Designing a minibinder against HicA

The starting design is a 68-residue minibinder that lays two helices and their connecting loop against the HicA protein.

HicA sequence: MDKDIADIIAWAEANQWTVKTTGDGYKRFYDPDDNYIVEYPNTPSNARRRMAALKVKLKNAGLQVPPPSKKEQRAMRNKLKKTETEGE

Starting binder sequence: SRAALRRMIERQIQFNRDILQFLDQEDANPNAQPDGGMTAGQQRQENQQLKRLVRRDIRRYRRLLRRL

Modelled complex:
């Protein structure tokens, strides 16, 4: 499995998305409201384009792509807390 | 910090620009292999839809930068 797809799956699941694997090895992405968004085949014929399409469709459905690093995740959470405290 | 937030938004813009550049290159390449199950025309149509989404995201991120 491509490292990018594995990172994206882990990030999606951490953000309340569901990723199901079909019998053919396709990864199907469902958003937190259980809407089917996109699938990614186990062996894409044009992997660079299919990965780009996956990233765009996931971003369009509300998932941050690329997934932030752990350091970036903490920085984003701290900024959000400060905004809420300041009268969000 | 504001500087850290600005850098994160700029990284998002650059990420989107890289995708846009790649999709432009794919559409200009007569030898690009269609993704499984699509004709070359269908793939170009999908790529145009993807570029529209990417350009919209870039506009949204640039608007955010101006308000920082």
């Amino acid at each position: 499995m491509d490292k990018d797809i594995a990172d994206i799956i882990a990030w999606a699941e951490a953000n309340q998305w569901t990723v199901k694997t079909t019998g053919d090895g396709y990864k199907r992405f469902y958003d937190p409201d259980d809407n089917y968004i996109v699938e990614y085949p186990n062996t894409p014929s044009n992997a660079r384009r299919r990965m780009a399409a996956l990233k765009v469709k996931l971003k369009n459905a509300g998932l941050q792509v690329p997934p932030p690093s752990k350091k970036e995740q903490r920085a984003m959470r701290n900024k959000l807390k400060k905004t809420e405290t300041e009268g969000e | 910090s504001r500087a850290a937030l600005r850098r994160m938004i700029e990284r998002q813009i650059q990420f989107n620009r890289d995708i846009l550049q790649f999709l432009d290159q794919e559409d200009a390449n007569p030898n690009a292999q269609p993704d499984g199950g699509m004709t070359a025309g269908q793939q170009r149509q999908e790529n145009q839809q993807l570029k529209r989404l990417v350009r919209r995201d870039i506009r949204r991120y640039r608007r955010l930068l101006r308000r920082l």

The binder's first helix sets Phe15, Ile19 and Phe22 along a target helix rich in arginine and lysine. Its loop brings Asp35 to target Ser45, Arg49 and Arg50, while its second helix gathers Leu50, Leu53 and Val54 around target Val56. All structures and binding effects here come from computation, not from experiment.

Each variant carries two binder mutations and is compared with the best design so far, initially the starting design.

What happens with leucine 5 to phenylalanine and glutamine 12 to asparagine? Predicted binding is essentially unchanged. Phe5 reaches target Lys79, where leucine made no lasting contact, and the shorter Asn12 hydrogen-bonds to target Gln64 instead of Lys59. These first-helix changes bring no net gain and are not kept.

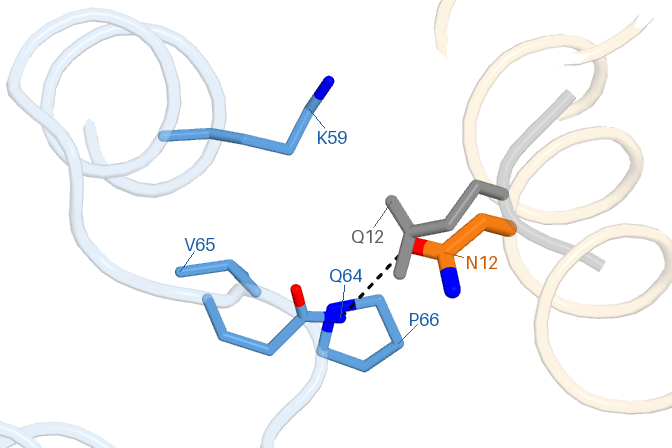
Glutamine 12 to asparagine near target Lys59 and Gln64, with the old side chain gray, the new one orange and target residues blue. Throughout, dashed lines are the polar contacts of just the one model drawn; the discussion ignores those that don't recur across predictions.

How does the design fare with aspartate 35 to proline and valine 54 to isoleucine? It ranks lower. In the loop, Asp35 forms salt bridges with target Arg49 and Arg50 and a hydrogen bond to Ser45, whereas uncharged proline only grazes that site. Ile54 meets target Val56 just as valine did, so the loop change is the likelier cause.

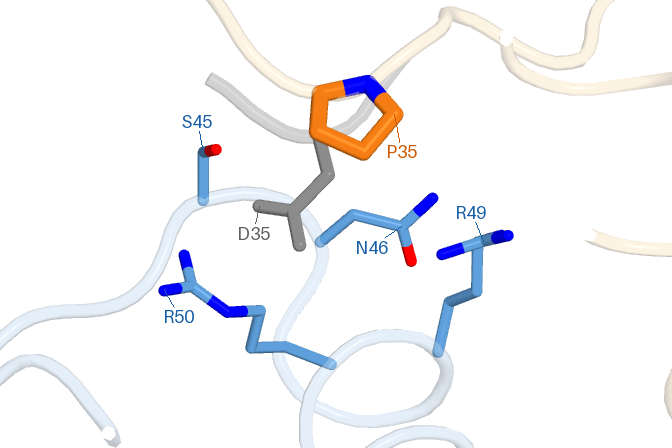
Aspartate 35 to proline, with target Ser45, Asn46, Arg49 and Arg50.

What about arginine 11 to leucine and valine 54 to proline? The predicted effect is neutral. Leu11 gives up the salt bridge to target Glu72. Pro54 still touches target Val56, while binder Ile19 shifts from Val56 to Ala52. Proline usually strains a helix, and the contacts do not explain why it is tolerated. Neither mutation is retained.

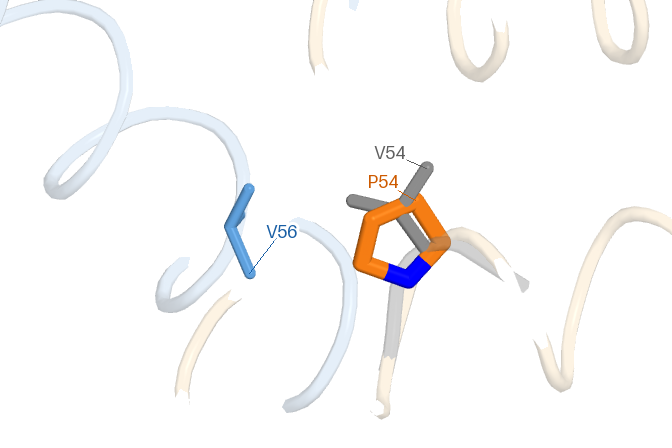
Valine 54 to proline beside target Val56.

What follows from asparagine 31 to aspartate and aspartate 35 to proline? The pair is predicted to weaken binding. Loop position 31 stays clear of the target, and Pro35 again forfeits the salt bridges to target Arg49 and Arg50. An acid elsewhere in the loop apparently cannot replace one that reaches these arginines.

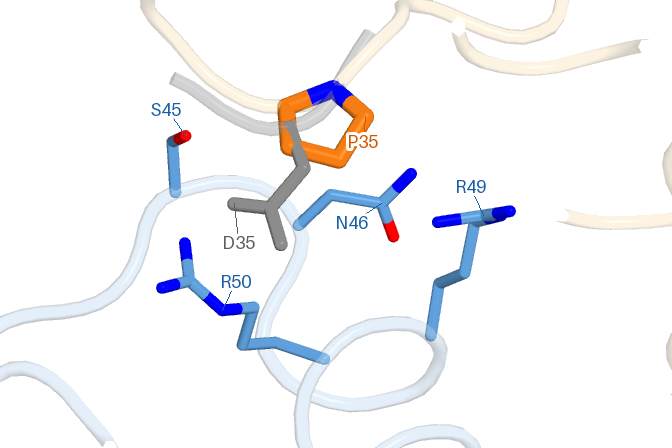
Aspartate 35 to proline, facing target Ser45, Asn46, Arg49 and Arg50.

How do phenylalanine 22 to histidine and aspartate 57 to serine play out? This variant is predicted to bind worse. Phe22 lies across target Arg48, Arg49 and Ala52. Histidine hydrogen-bonds to Arg48 but leaves the other two, although binder Glu26 now leans on Arg49. Position 57 skims target Lys59 either way. A polar ring may suit the greasy stems of the arginines less well.

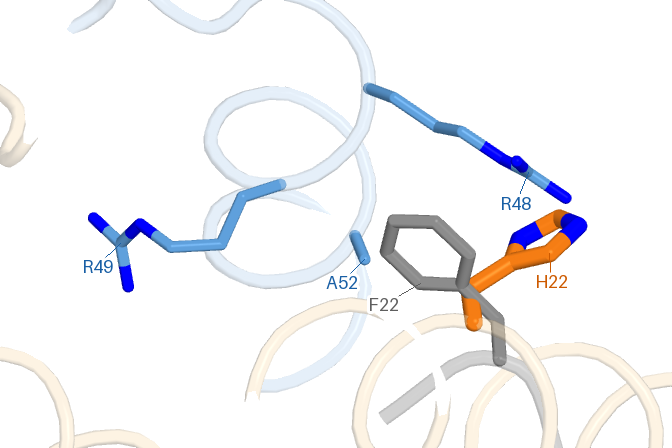
Phenylalanine 22 to histidine, with target Arg48, Arg49 and Ala52.

What comes of leucine 50 to isoleucine and tyrosine 61 to phenylalanine? The ranking hardly moves, and neither is adopted. Ile50 keeps hydrophobic contact with target Ala53 and Val56 while losing Lys57. Phe61 loses tyrosine's faint touch on target Lys59, and binder Asn16 takes over from Gln12 in hydrogen-bonding to that lysine.

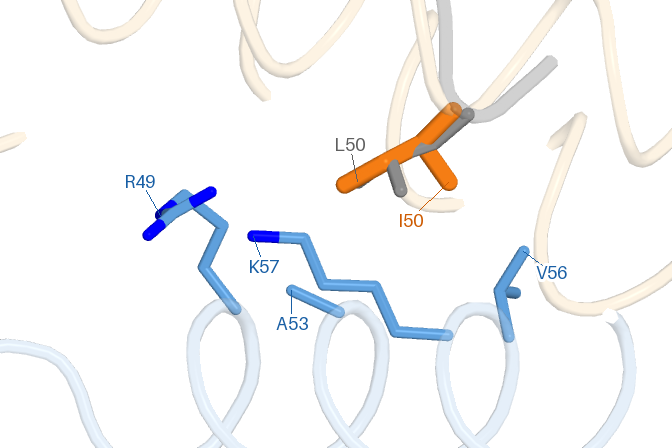
Leucine 50 to isoleucine near target Ala53, Val56 and Lys57.

What is the effect of aspartate 35 to phenylalanine with glutamate 46 to serine? It is predicted to impair binding severely. Phe35 covers target Ser45, Asn46, Arg49 and Arg50 but cannot pair with their charges. Ser46 offers a hydrogen bond to target Arg49 in place of salt bridges to Arg49 and Lys57, and binder Gln43 no longer rests against Arg49. Removing both acids probably leaves this positive patch poorly balanced.

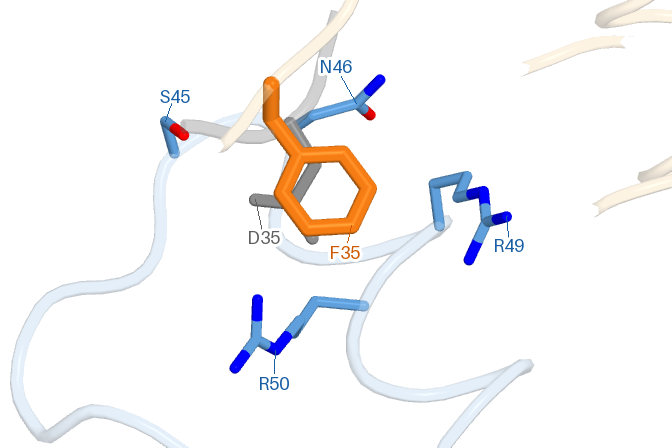
Aspartate 35 to phenylalanine among target Ser45, Asn46, Arg49 and Arg50.

Where do aspartate 35 to glutamate and leucine 50 to glutamine lead? The design ranks far lower. Glu35 keeps the charge and touches target Arg49 and Arg50, yet forms no salt bridge with them. Gln50 puts a polar group against hydrophobic target Ala53 and Val56. Binder Gln12 and Glu26 also lose hydrogen bonds, and binder Glu46 loses its salt bridge to Arg49. Side-chain length may matter at 35, though Gln50 could share the blame.

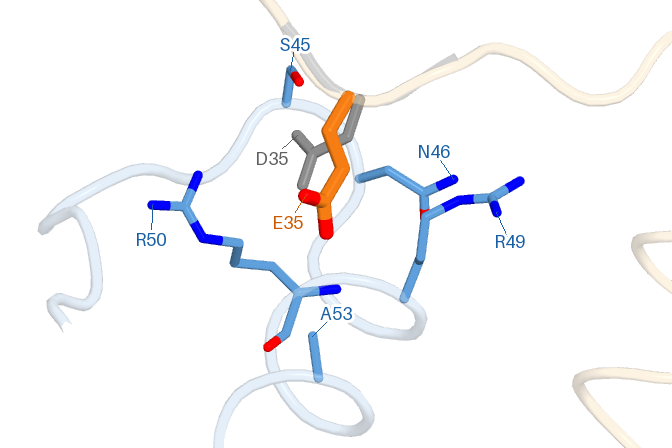
Aspartate 35 to glutamate, with target Ser45, Arg49 and Arg50.

How about glutamate 46 to tyrosine and arginine 56 to glutamate? Binding is predicted to stay about the same, so the pair is set aside. On the second helix, Tyr46 trades salt bridges with target Arg49 and Lys57 for contact with Ala53, and Glu56 drops the hydrogen bond to target Asn60. The loop's contacts rearrange, and binder Glu26 gains a salt bridge to Arg49, which may compensate.

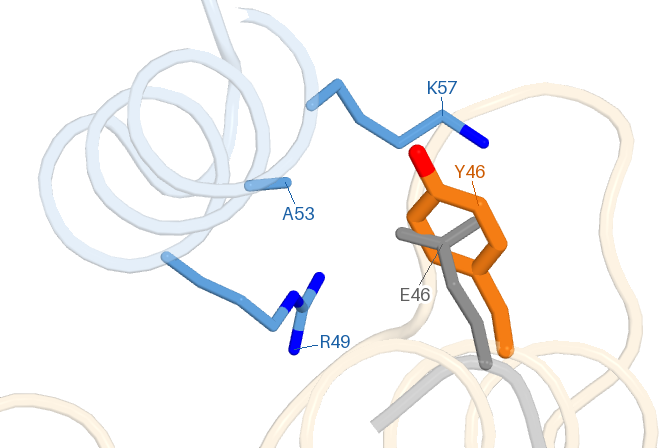
Glutamate 46 to tyrosine near target Arg49, Ala53 and Lys57.

What do glutamate 26 to leucine and methionine 38 to glutamate do? Their predicted effect is negative. Leu26 rests on target Arg49 but cannot hydrogen-bond to target Asn46, which also loses its bond to the backbone of binder Gln33. In the loop, Glu38 forms salt bridges with target Arg49 and Arg50, where methionine hardly reached. The added pairing seems not to repay the losses at Asn46.

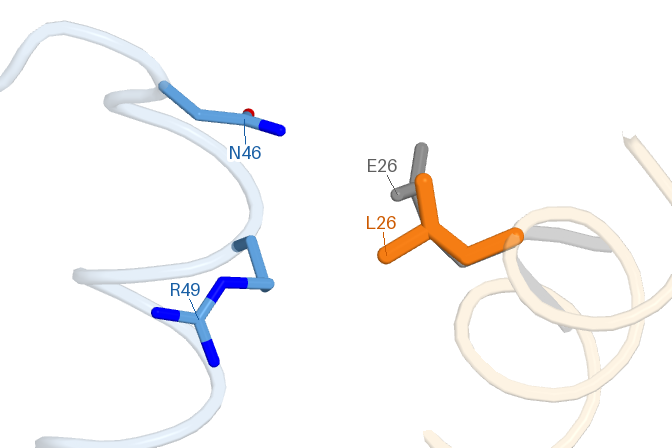
Glutamate 26 to leucine beside target Asn46 and Arg49.

What results from phenylalanine 22 to tryptophan and arginine 56 to leucine? They are predicted to weaken binding. Trp22 meets target Arg48, Arg49 and Ala52 as phenylalanine did, while Leu56 loses the hydrogen bond to target Asn60. That bond also vanished in the neutral Glu56 variant, so the bulkier ring may be responsible, but the contacts do not settle it.

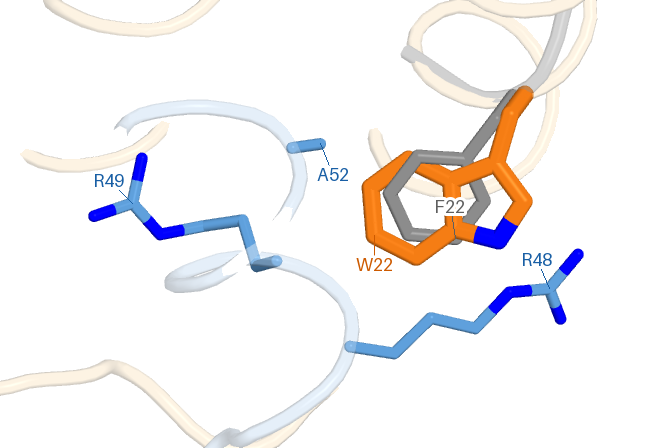
Phenylalanine 22 to tryptophan, with target Arg48, Arg49 and Ala52.

How does the design respond to leucine 53 to isoleucine and aspartate 57 to phenylalanine? It is predicted to bind better and becomes the best design so far. Ile53 keeps leucine's contacts with target Val56 and Asn60. Phe57 lies against target Lys59 and Asn60, where aspartate only brushed the lysine, and binder Tyr61 now settles on Lys59 too. Covering the lysine's hydrocarbon stem is a plausible source of the gain, though neither mutation is tested alone.

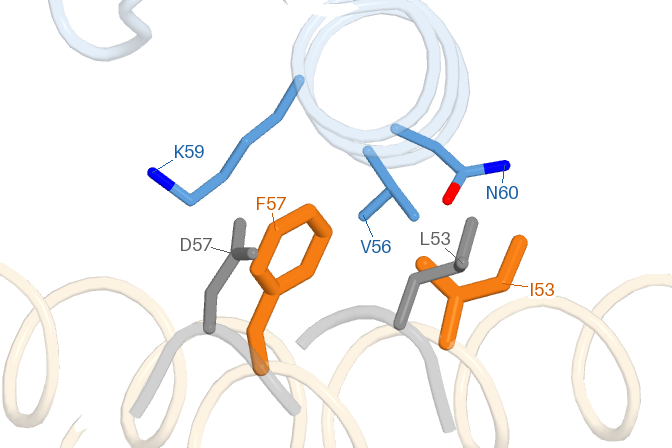
Leucine 53 to isoleucine and aspartate 57 to phenylalanine, with target Val56, Lys59 and Asn60.

With Ile53 and Phe57 in place, what about phenylalanine 22 to leucine and phenylalanine 57 to leucine? The variant ranks about level and is not kept. Leu22 holds target Arg48 and Ala52 but not Arg49, and Leu57 holds target Lys59 but not Asn60. Binder Phe15 gains contact with Lys59, while binder Asp35 and Tyr61 lose hydrogen bonds. Both sites appear to accept a hydrophobic side chain without a ring.

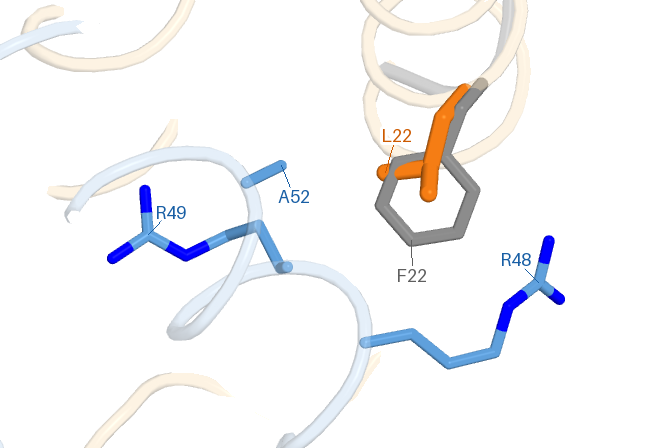
Phenylalanine 22 to leucine, facing target Arg48, Arg49 and Ala52.

What happens with alanine 4 to arginine and methionine 8 to glutamine? The pair is predicted to improve binding, making this the best design so far. Neither first-helix position makes a lasting target contact before or after, so contacts do not explain the gain. Polar side chains may simply suit this part of the binder's surface.

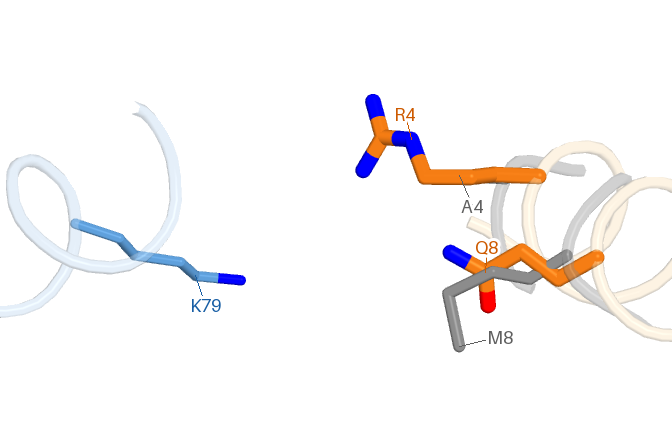
Alanine 4 to arginine and methionine 8 to glutamine, shown with target Lys79.

With Arg4 and Gln8 also carried forward, how do phenylalanine 15 to methionine and tyrosine 61 to aspartate fare? Predicted binding holds steady, and both are left behind. Met15 stays on target Val65 and Pro66 but leaves Lys55, while Asp61 abandons tyrosine's hydrogen bond and close contact with target Lys59. Binder Ile19 picks up target Ala52 and Lys55, and binder Gln8 reaches target Gln64, perhaps offsetting the losses.

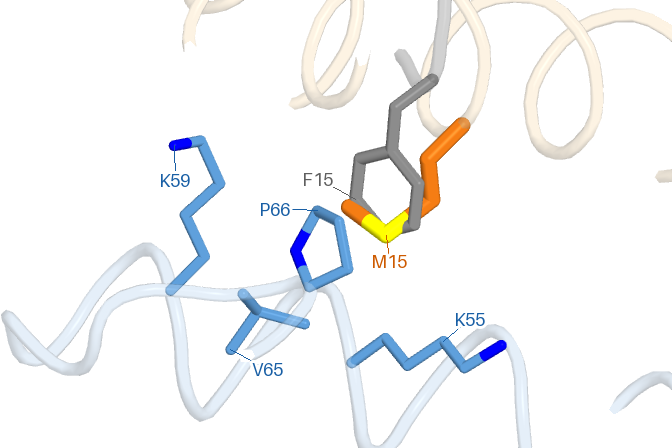
Phenylalanine 15 to methionine among target Lys55, Lys59, Val65 and Pro66.

What comes of asparagine 47 to methionine and phenylalanine 57 to leucine? There is no clear predicted change, so neither is taken up. Met47 lies against target Arg49 instead of hydrogen-bonding to it. Leu57 again keeps target Lys59 without Asn60, and binder Phe15 moves from target Lys55 to Lys59. Nonpolar contact seems an adequate substitute at position 47.

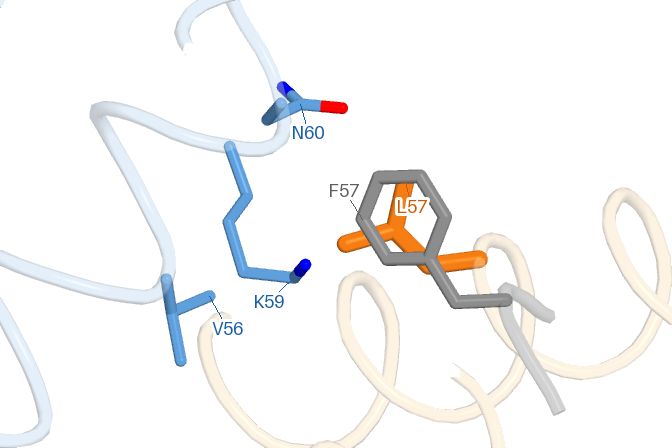
Phenylalanine 57 to leucine near target Val56, Lys59 and Asn60.

How do phenylalanine 22 to arginine and leucine 23 to glycine affect the design? The predicted effect is strongly negative. Arg22 replaces nonpolar contact with a positive charge close to target Arg48. Gly23 removes a light touch on target Arg49 and may loosen the helix. Hydrogen bonds from binder Gln33 to target Asn46 and from binder Gln43 to target Arg49 also disappear. Repulsion and flexibility could both contribute.

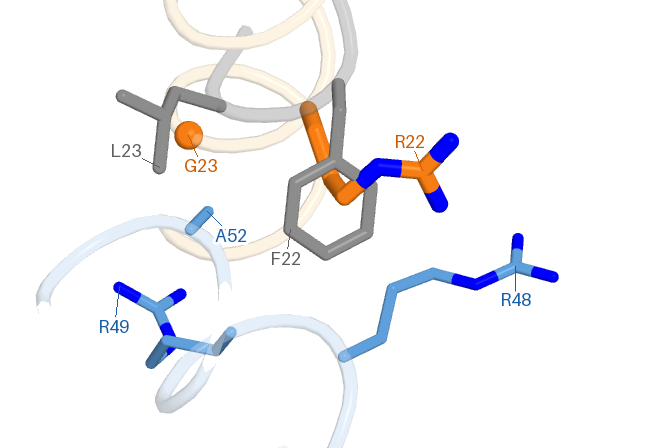
Phenylalanine 22 to arginine and leucine 23 to glycine, with target Arg48, Arg49 and Ala52.

The best design overall carries Arg4, Gln8, Ile53 and Phe57. It ranks far higher than the start, and its interface is predicted with confidence.

Final binder sequence: SRARLRRQIERQIQFNRDILQFLDQEDANPNAQPDGGMTAGQQRQENQQLKRIVRRFIRRYRRLLRRL

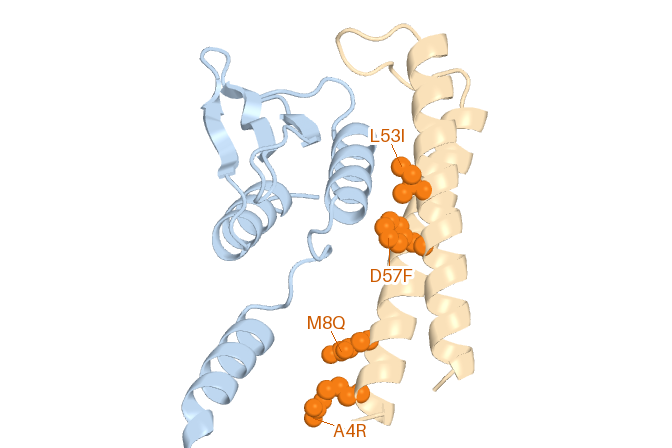
The final complex, with the target pale blue, the binder pale orange and side chains that differ from the start as orange spheres.

Against HicA, the predictions favor a well-placed acid beside a strip of hydrophobic side chains. Binder Asp35, paired with target Arg49 and Arg50, has the most consistent support, since every variant replacing it ranks lower, even with glutamate. Position 22 suits phenylalanine or leucine over target Arg48 and Ala52. Nonpolar residues at binder positions 15, 19, 50, 53 and 54 cover the stretch from target Ala53 to Pro66, and phenylalanine or leucine at 57 covers target Lys59. Binder Glu26, hydrogen-bonded to target Asn46, looks worth keeping, as do the polar residues at 4 and 8.

The predictions argue against histidine, tryptophan or especially arginine at binder position 22, glycine at 23, glutamine at 50, and removing the acids at 35 and 46 together. Because every mutation comes with a partner, these preferences for individual positions remain inferences.